Side-chain recognition between a minibinder and a Caldicellulosiruptor anti-sigma factor

The target is a putative anti-sigma regulatory factor, a serine/threonine protein kinase from Caldicellulosiruptor, and its sequence may represent a single domain: MDQIMLTIPPKAEYIMVVRLTLSGIAARAGFDFETIEDLKMAISEVFNLFEIEKLKREVFLEFNVTDAYLDIKIFVPDGEMVDNEFAKMILQTLIDEAEFERTEEGHRVKIKKFHRGV

The starting design is a minibinder of 81 residues: SKEEKLKELREEFKELIRAQWRLYDKEMAELRELKKKAKKAGSKLVKIFEKKEKEAVKRHRKALYEFYLDYKKKEKEIKSQ

Computed backbone of the complex, before any changes:
Amino acid sequence: MDQIMLTIPPKAEYIMVVRLTLSGIAARAGFDFETIEDLKMAISEVFNLFEIEKLKREVFLEFNVTDAYLDIKIFVPDGEMVDNEFAKMILQTLIDEAEFERTEEGHRVKIKKFHRGV
Amino acid sequence: SKEEKLKELREEFKELIRAQWRLYDKEMAELRELKKKAKKAGSKLVKIFEKKEKEAVKRHRKALYEFYLDYKKKEKEIKSQ
Repeated sequence: MDQIMLTIPPKAEYIMVVRLTLSGIAARAGFDFETIEDLKMAISEVFNLFEIEKLKREVFLEFNVTDAYLDIKIFVPDGEMVDNEFAKMILQTLIDEAEFERTEEGHRVKIKKFHRGV
Repeated sequence: SKEEKLKELREEFKELIRAQWRLYDKEMAELRELKKKAKKAGSKLVKIFEKKEKEAVKRHRKALYEFYLDYKKKEKEIKSQ
């Protein structure tokens, strides 16, 4: 399993950096173009839910790559999430699993895509 | 069968979501280019493009939500057969 960690300032301009990083990781892992596009849409959906420009603290991402899947764990230490059930349905349409957890430390989101053909 | 109808509904919904995201991404890319040019020129139009970006996000979220509501309605109808 390969793990890549990314920390971004809470500024919308860095969402593009996240999308580019995700594209590179997913392409290297062997995901096809259509799946990579779905993943980019999904990660952007997660950031839209938190209104990133209102956040005060950095956002932490962890990309985990295995032969079976790619998952992305996102930790948003402050802010509020809008409409979990709607967002979860949209994400589950684009990718295979989406999980949302609120803790005292912040919000944790996990999105996962299984590798096609395994 | 119910399973086949639900599968077809889910695929249709997925394509609507993908299409909406593609339209949104295209609009945002265009606004970002206009904003970049306005910044280079020292133009006050930057604020207008920033406002248009916020409006595009709201329209995008509303469109996705309306697709979601329509999906849920159709899903319920199929499950009640």

The site is largely helical. Target M41, F86, M89, I90, T93 and L94 offer a mostly nonpolar surface, accompanied by the acidic E34, D38 and E45 and the basic R19. The binder meets it with two helices, the first carrying F13, K14, I17, R18, W21 and D25, the second R61, L64, Y65, Y68 and Y71. All structures and outcomes here are computed predictions, untested by experiment.

Each candidate is made from the working design, the best so far, and replaces it only by improving on it. Residues below belong to the binder unless assigned to the target.

The first candidate combines K14→Y, R18→K and G42→S. K14 forms a salt bridge with target D38 and rests on T93, R18 pairs with target E34 and D38, and G42 lies in a loop without steady contact. The predicted outcome is a loss of binding. K18 keeps both salt bridges, but Y14 retains only target T93, and I17 leaves target L94. The missing charge at position 14 is a plausible cause.

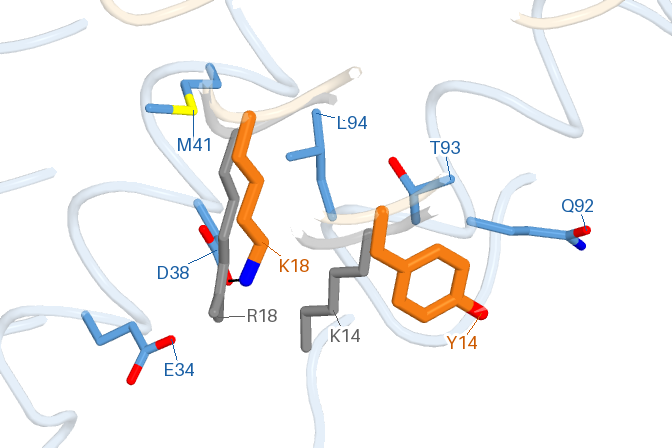
R18→K and K14→Y near target E34, D38 and T93, with old side chains gray, new ones orange and target residues blue. These views use one predicted model apiece and draw its polar contacts as dashes; the text counts only contacts that most of the models share.

F13→H, R18→E and D25→S alter a ring lying on target M89 and T93, the arginine paired with target E34 and D38, and the partner of target R19. With these introduced, predicted affinity falls sharply, and the binder finds no reliable placement. A glutamate facing two carboxylates should be repelled, although the other changes may contribute.

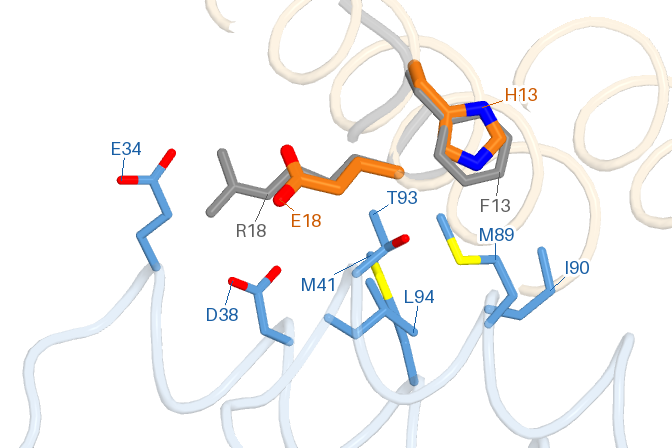
R18→E and F13→H, overlaid on the working design's pose, near target E34, D38, M89 and T93.

K36→N replaces a first-helix lysine that has no lasting contact with the target. In terms of modelled binding, it is neither a gain nor a loss. The asparagine also stays clear, which probably explains the indifference.

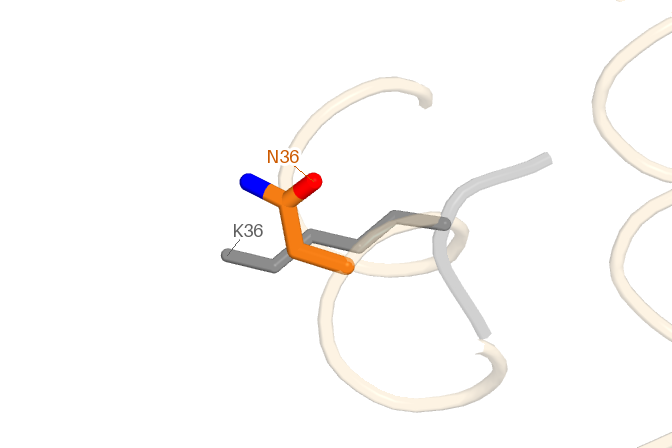
K36→N, with no target residue close enough to be drawn.

In the next candidate, I17→T changes a residue packed against target I90 and L94, R18→M the partner of target E34 and D38, and R61→W an arginine that pairs with target E45 and leans on F86. The computed outcome is a large loss of binding, with no dependable pose. Reduced nonpolar surface, missing charges and a bulky indole could each be responsible.

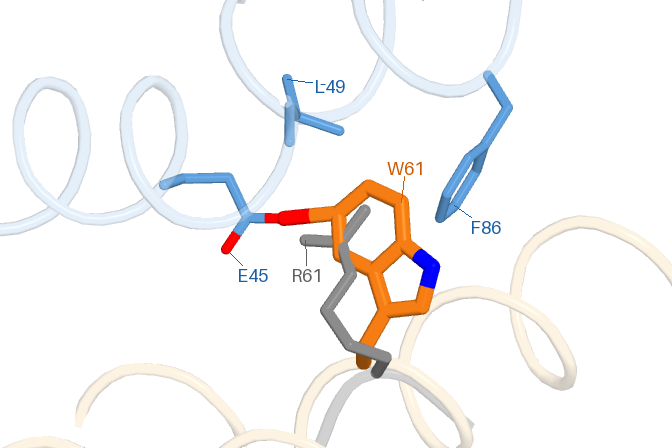
R61→W beside target E45, L49 and F86.

R10→E, R61→N and Y71→H involve an arginine without steady contact, the partner of target E45, and a ring on target M89. Predicted affinity holds steady. H71 stays on the methionine and N61 only grazes target N48. K14 loses its salt bridge, while Y68 and K72 reach target E85, the latter as an ion pair. These gains may offset the losses, and R61 appears replaceable.

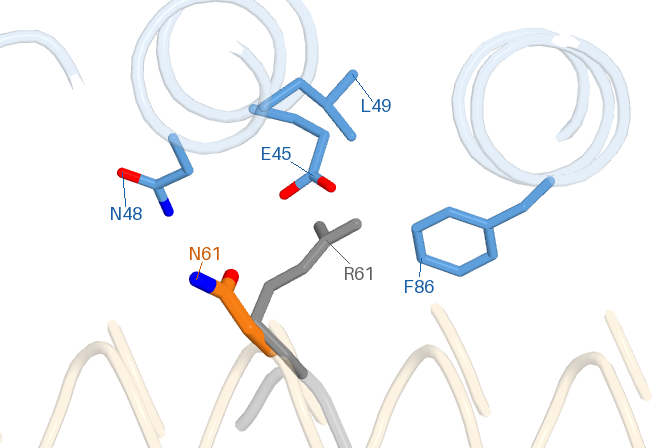
R61→N beside target E45, N48, L49 and F86.

K14→V, R18→M and D25→N neutralize the residues paired with target D38, E34 and R19. For predicted binding, this is a long step backward from the working design. No trustworthy pose emerges, probably because the first helix gives up all its salt bridges at once.

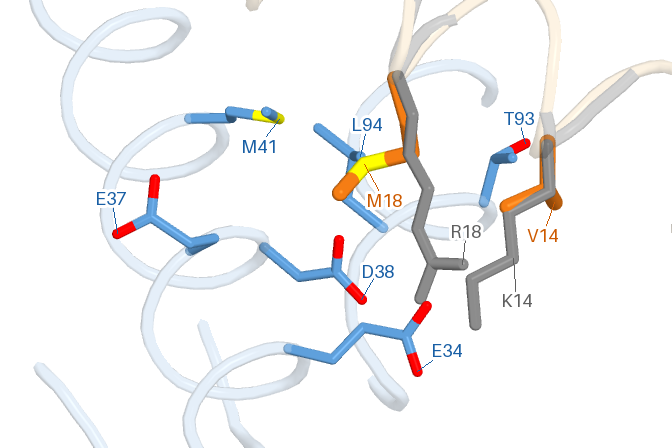
R18→M and K14→V, overlaid on the working design's pose, near target E34, D38 and T93.

R10→S changes a residue with no steady partner, while F13→Y and L64→F enlarge side chains lying on target M89 and T93 and on target F86, respectively. The predicted outcome is a severe loss of binding, and the binder's position becomes uncertain. The nonpolar surface may lack room for an added hydroxyl or a new ring.

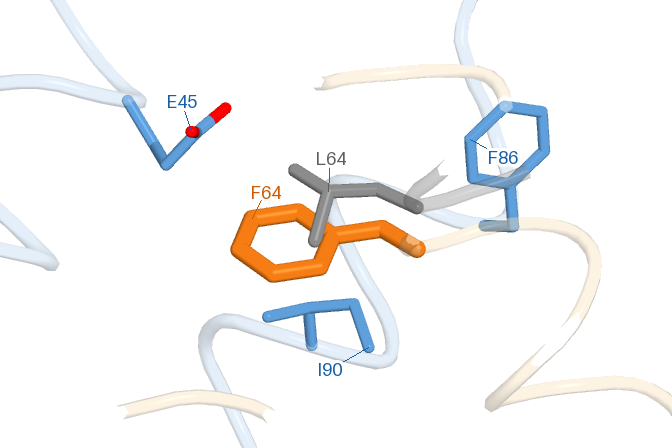
L64→F beside target E45, F86 and I90.

I17→L, Y65→F and Y68→H act on the contacts with target I90 and L94, with F86, and with F86 and M89, in that order. With these introduced, computed affinity drops steeply and no convincing complex forms. Each change looks conservative, so the result suggests that exact shape matters here, without singling out a position.

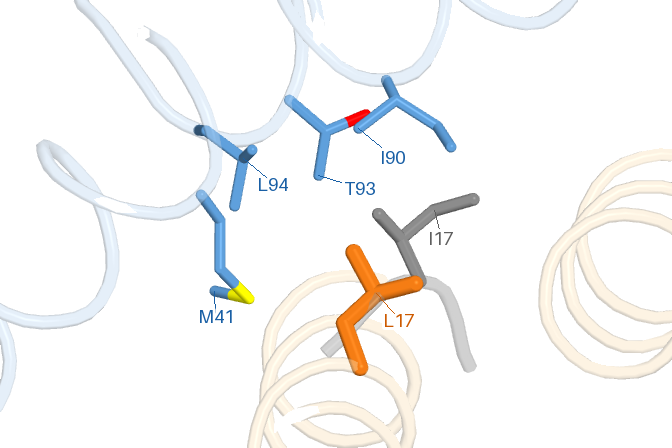
I17→L among target M41, I90, T93 and L94.

K14→Y is next made alone, replacing the lysine that touches target D38 and T93. In modelled binding, it is a step backward. Y14 keeps only the threonine contact. I17 trades target L94 for T93, R18 bonds to the backbone of target T93, R32 reaches target M16, and R61 loses target E45. This substitution could thus account for the first candidate's loss. Since the K14 salt bridge has also lapsed without net cost, the ring's disturbance of its neighbors may matter as much as charge.

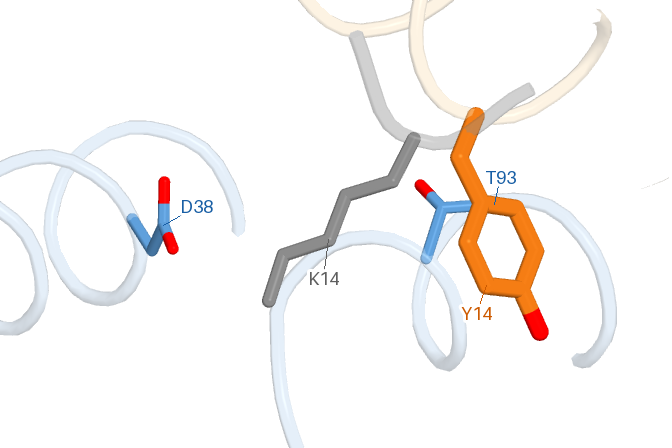
K14→Y beside target D38 and T93.

R22→K, Y24→F and Y65→Q change a residue that brushes target M41, one without steady contact, and a ring against target F86. The predicted outcome is a large loss of binding. K22 and F24 hold no contact, and although Q65 still meets target F86, L64 no longer does. Thinner packing around that phenylalanine is a likely contributor.

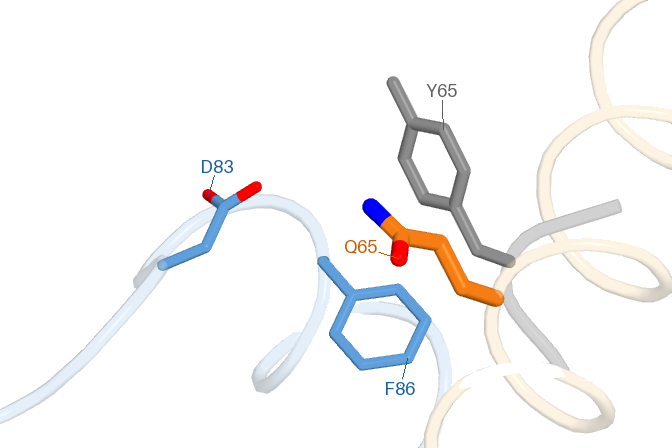
Y65→Q beside target D83 and F86.

F13→L, E15→N and W21→F replace the ring on target M89 and T93, a carboxylate near target E34, and an indole spanning target M41, S44 and E45. Predicted affinity stays level. L13 keeps target M89, F21 keeps target M41, N15 has no partner, and I17 gains target T93. Either the lost packing matters little or relief of charge repulsion compensates.

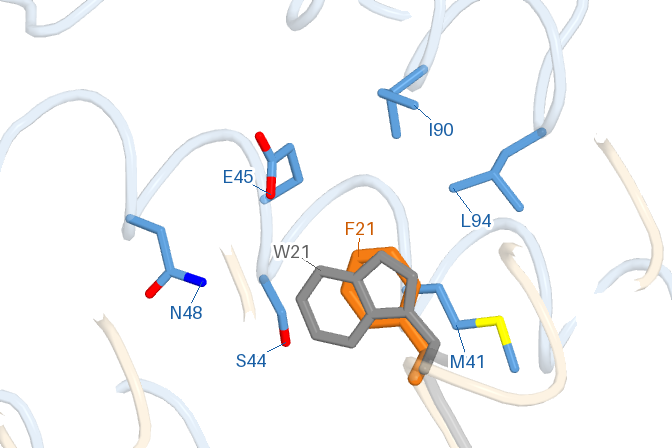
W21→F near target M41, S44 and E45.

W21→S, alone, swaps that indole on target M41, S44 and E45 for a small polar group. In terms of predicted binding, it is an improvement, and it enters the working design. S21 still touches target M41, I17 gains target T93, and H60 forms a hydrogen bond to target E45. Removing the ring altogether may let both helices settle closer and open the glutamate to the histidine.

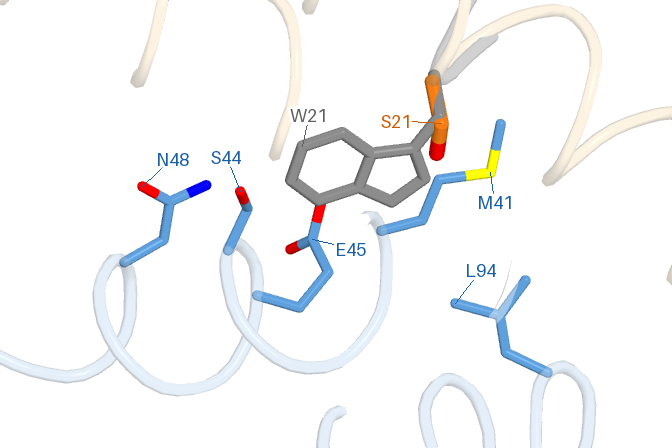
W21→S near target M41, S44, E45 and N48.

R10→K, E15→R and K62→A alter an arginine that now lies on target M89, the carboxylate near target E34, and a lysine without steady contact. The computed outcome is a loss of binding. None of the new residues engages the target, so R15 gains no salt bridge. F13 loses a contact with target I90, and R61 switches from target E45 to E51. Reduced packing on target M89 and I90 may be the cause.

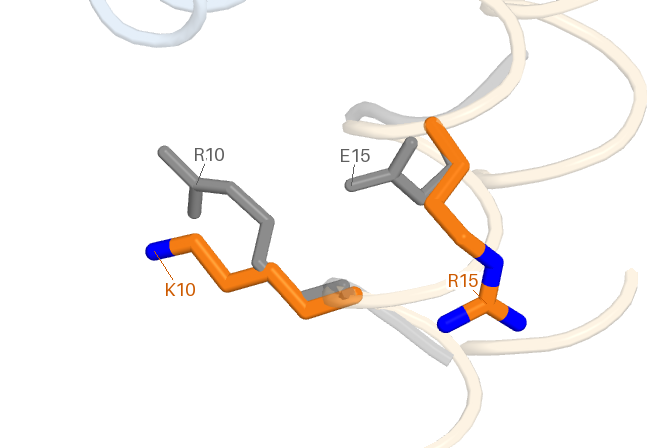
R10→K and E15→R, with the earlier binder overlaid on the new pose and no target residue close enough to be drawn.

E66→Q neutralizes a second-helix residue with no steady target partner. With it introduced, predicted affinity is essentially unchanged, and it is not retained. Q66 makes no contact either, so this charge seems unimportant to recognition.

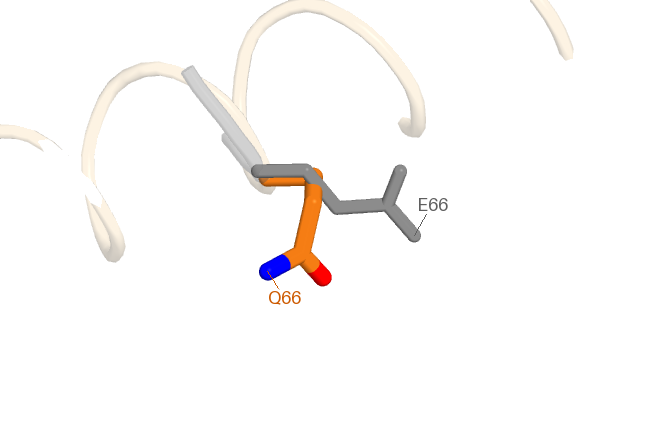
E66→Q, with no target residue close enough to be drawn.

F13→W enlarges the ring that sits on target M89, I90 and T93. For modelled binding, this is a step backward. W13 touches the same residues, while R61 loses target E45. The contacts explain little, though the larger ring may fit less comfortably.

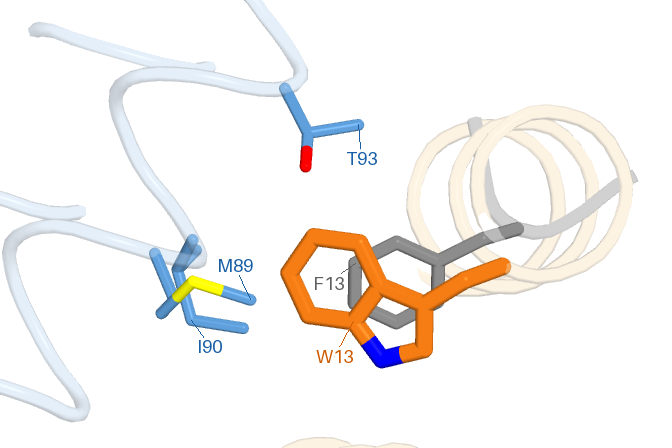
F13→W against target M89, I90 and T93.

E11→A and E66→Q, at positions without steady contact, accompany V57→L, where valine just reaches target N48. The predicted outcome is a gain in binding, and all three join the working design. L57 packs against target N48 and R18 against target M41, while A11 and Q66 stay clear. The bridge from R61 to target E45 is absent, so it is evidently dispensable. The leucine's longer reach is an attractive explanation, since E66→Q was neutral alone, but alanine may also help by stabilizing its helix.

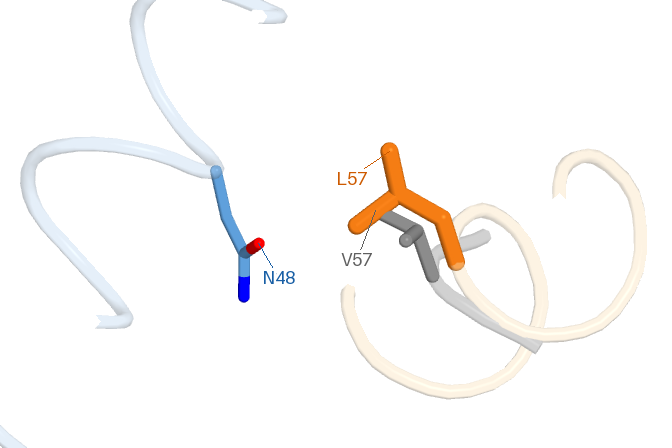
V57→L beside target N48.

L64→I moves the branch point of a side chain lying on target F86 and I90. With this isomer introduced, computed affinity falls sharply. I64 keeps only target I90, and packing is also lost between Y68 and target F86, F13 and target I90, and H60 and target E45. A new hydrogen bond from Y24 to target N48 does not compensate. Branching next to the backbone probably unsettles a cluster that fits around leucine.

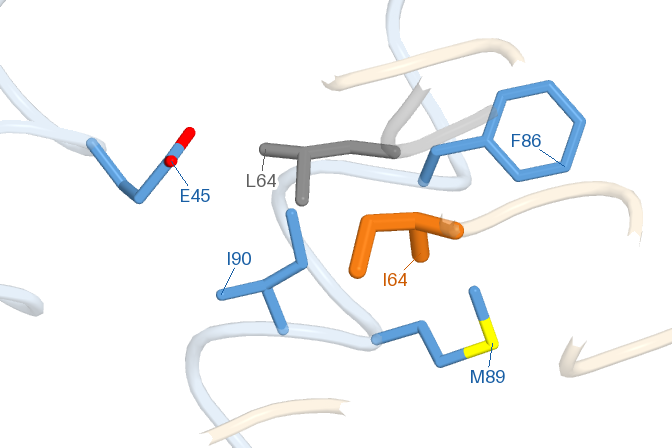
L64→I among target E45, F86, M89 and I90.

R18→N, H60→S and L64→F replace the arginine on target D38 and M41, the histidine bonded to target E45, and the leucine on target F86 and I90. In predicted binding, this is a major step backward, and no credible pose remains. The shorter side chains probably cannot reach their acidic partners, and the ring may crowd the leucine's space.

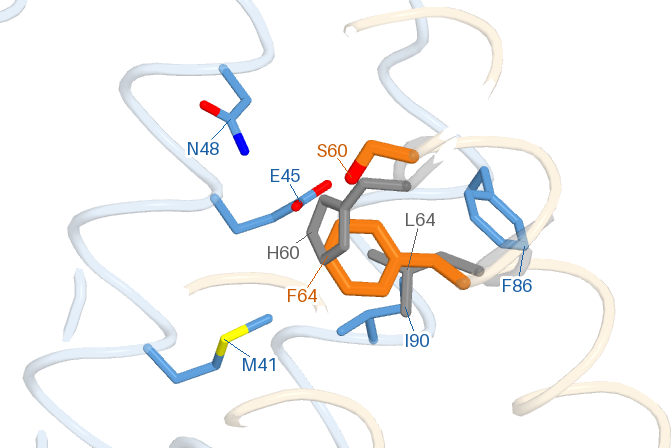
L64→F and H60→S near target E45, F86 and I90.

F13→H, R18→M and L64→V change the residues covering target M89, I90 and T93, target D38 and M41, and target F86 and I90. The predicted outcome is a large loss of binding, and the binder shifts. H13 only skims target T93, V64 keeps just target I90, and M18 lies on target E37, M41 and L94 without a salt bridge. I17, L57 and Y68 each lose a contact, while R61 and Y65 find target F86 and M89, respectively. Weakening the nonpolar cluster and a charge pair together likely explains the result.

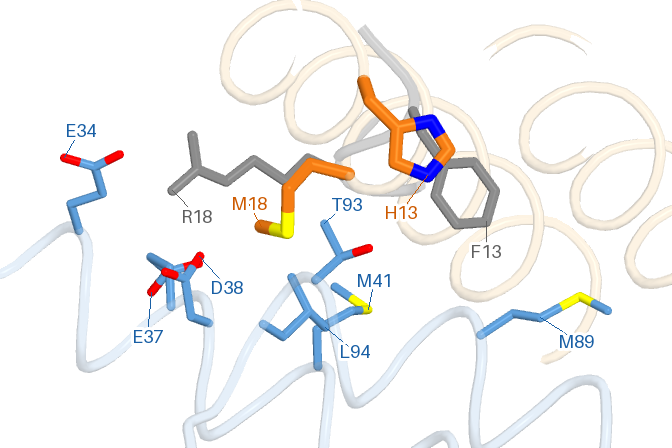
R18→M and F13→H near target D38, M41, M89 and T93.

The best design overall carries E11→A, W21→S, V57→L and E66→Q. It has a confidently modelled interface and is predicted to bind far better than the starting design: SKEEKLKELRAEFKELIRAQSRLYDKEMAELRELKKKAKKAGSKLVKIFEKKEKEALKRHRKALYQFYLDYKKKEKEIKSQ

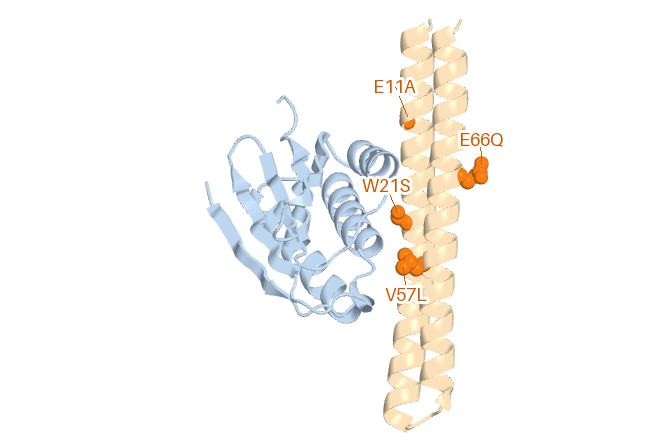
The final complex, with the target pale blue, the binder pale orange and side chains that differ from the start as orange spheres.

The predictions favor a closely fitted nonpolar cluster over target F86, M89, I90, T93 and L94, supplied by F13, I17, L64, Y65, Y68 and Y71. Leucine at 64 is the clearest preference, since even its isomer is costly. Position 13 suits a hydrophobic side chain of moderate size, and 71 appears to accept histidine. Support for I17, Y65 and Y68 comes only from combined substitutions.

Around that cluster, the predictions favor K14 and a positive charge at 18 facing target D38, with D25 opposite target R19, although the last two are never varied alone. They also favor a small residue at 21, H60 bonded to target E45, and probably leucine at 57 against target N48. R61 ends up bonded to the backbone of target N48 and paired with E51, but seems less critical. The changes to avoid are tyrosine at 14, tryptophan at 13 or 21, a neutral or acidic residue at 18, and any reshaping of position 64 that loosens the packing on target F86.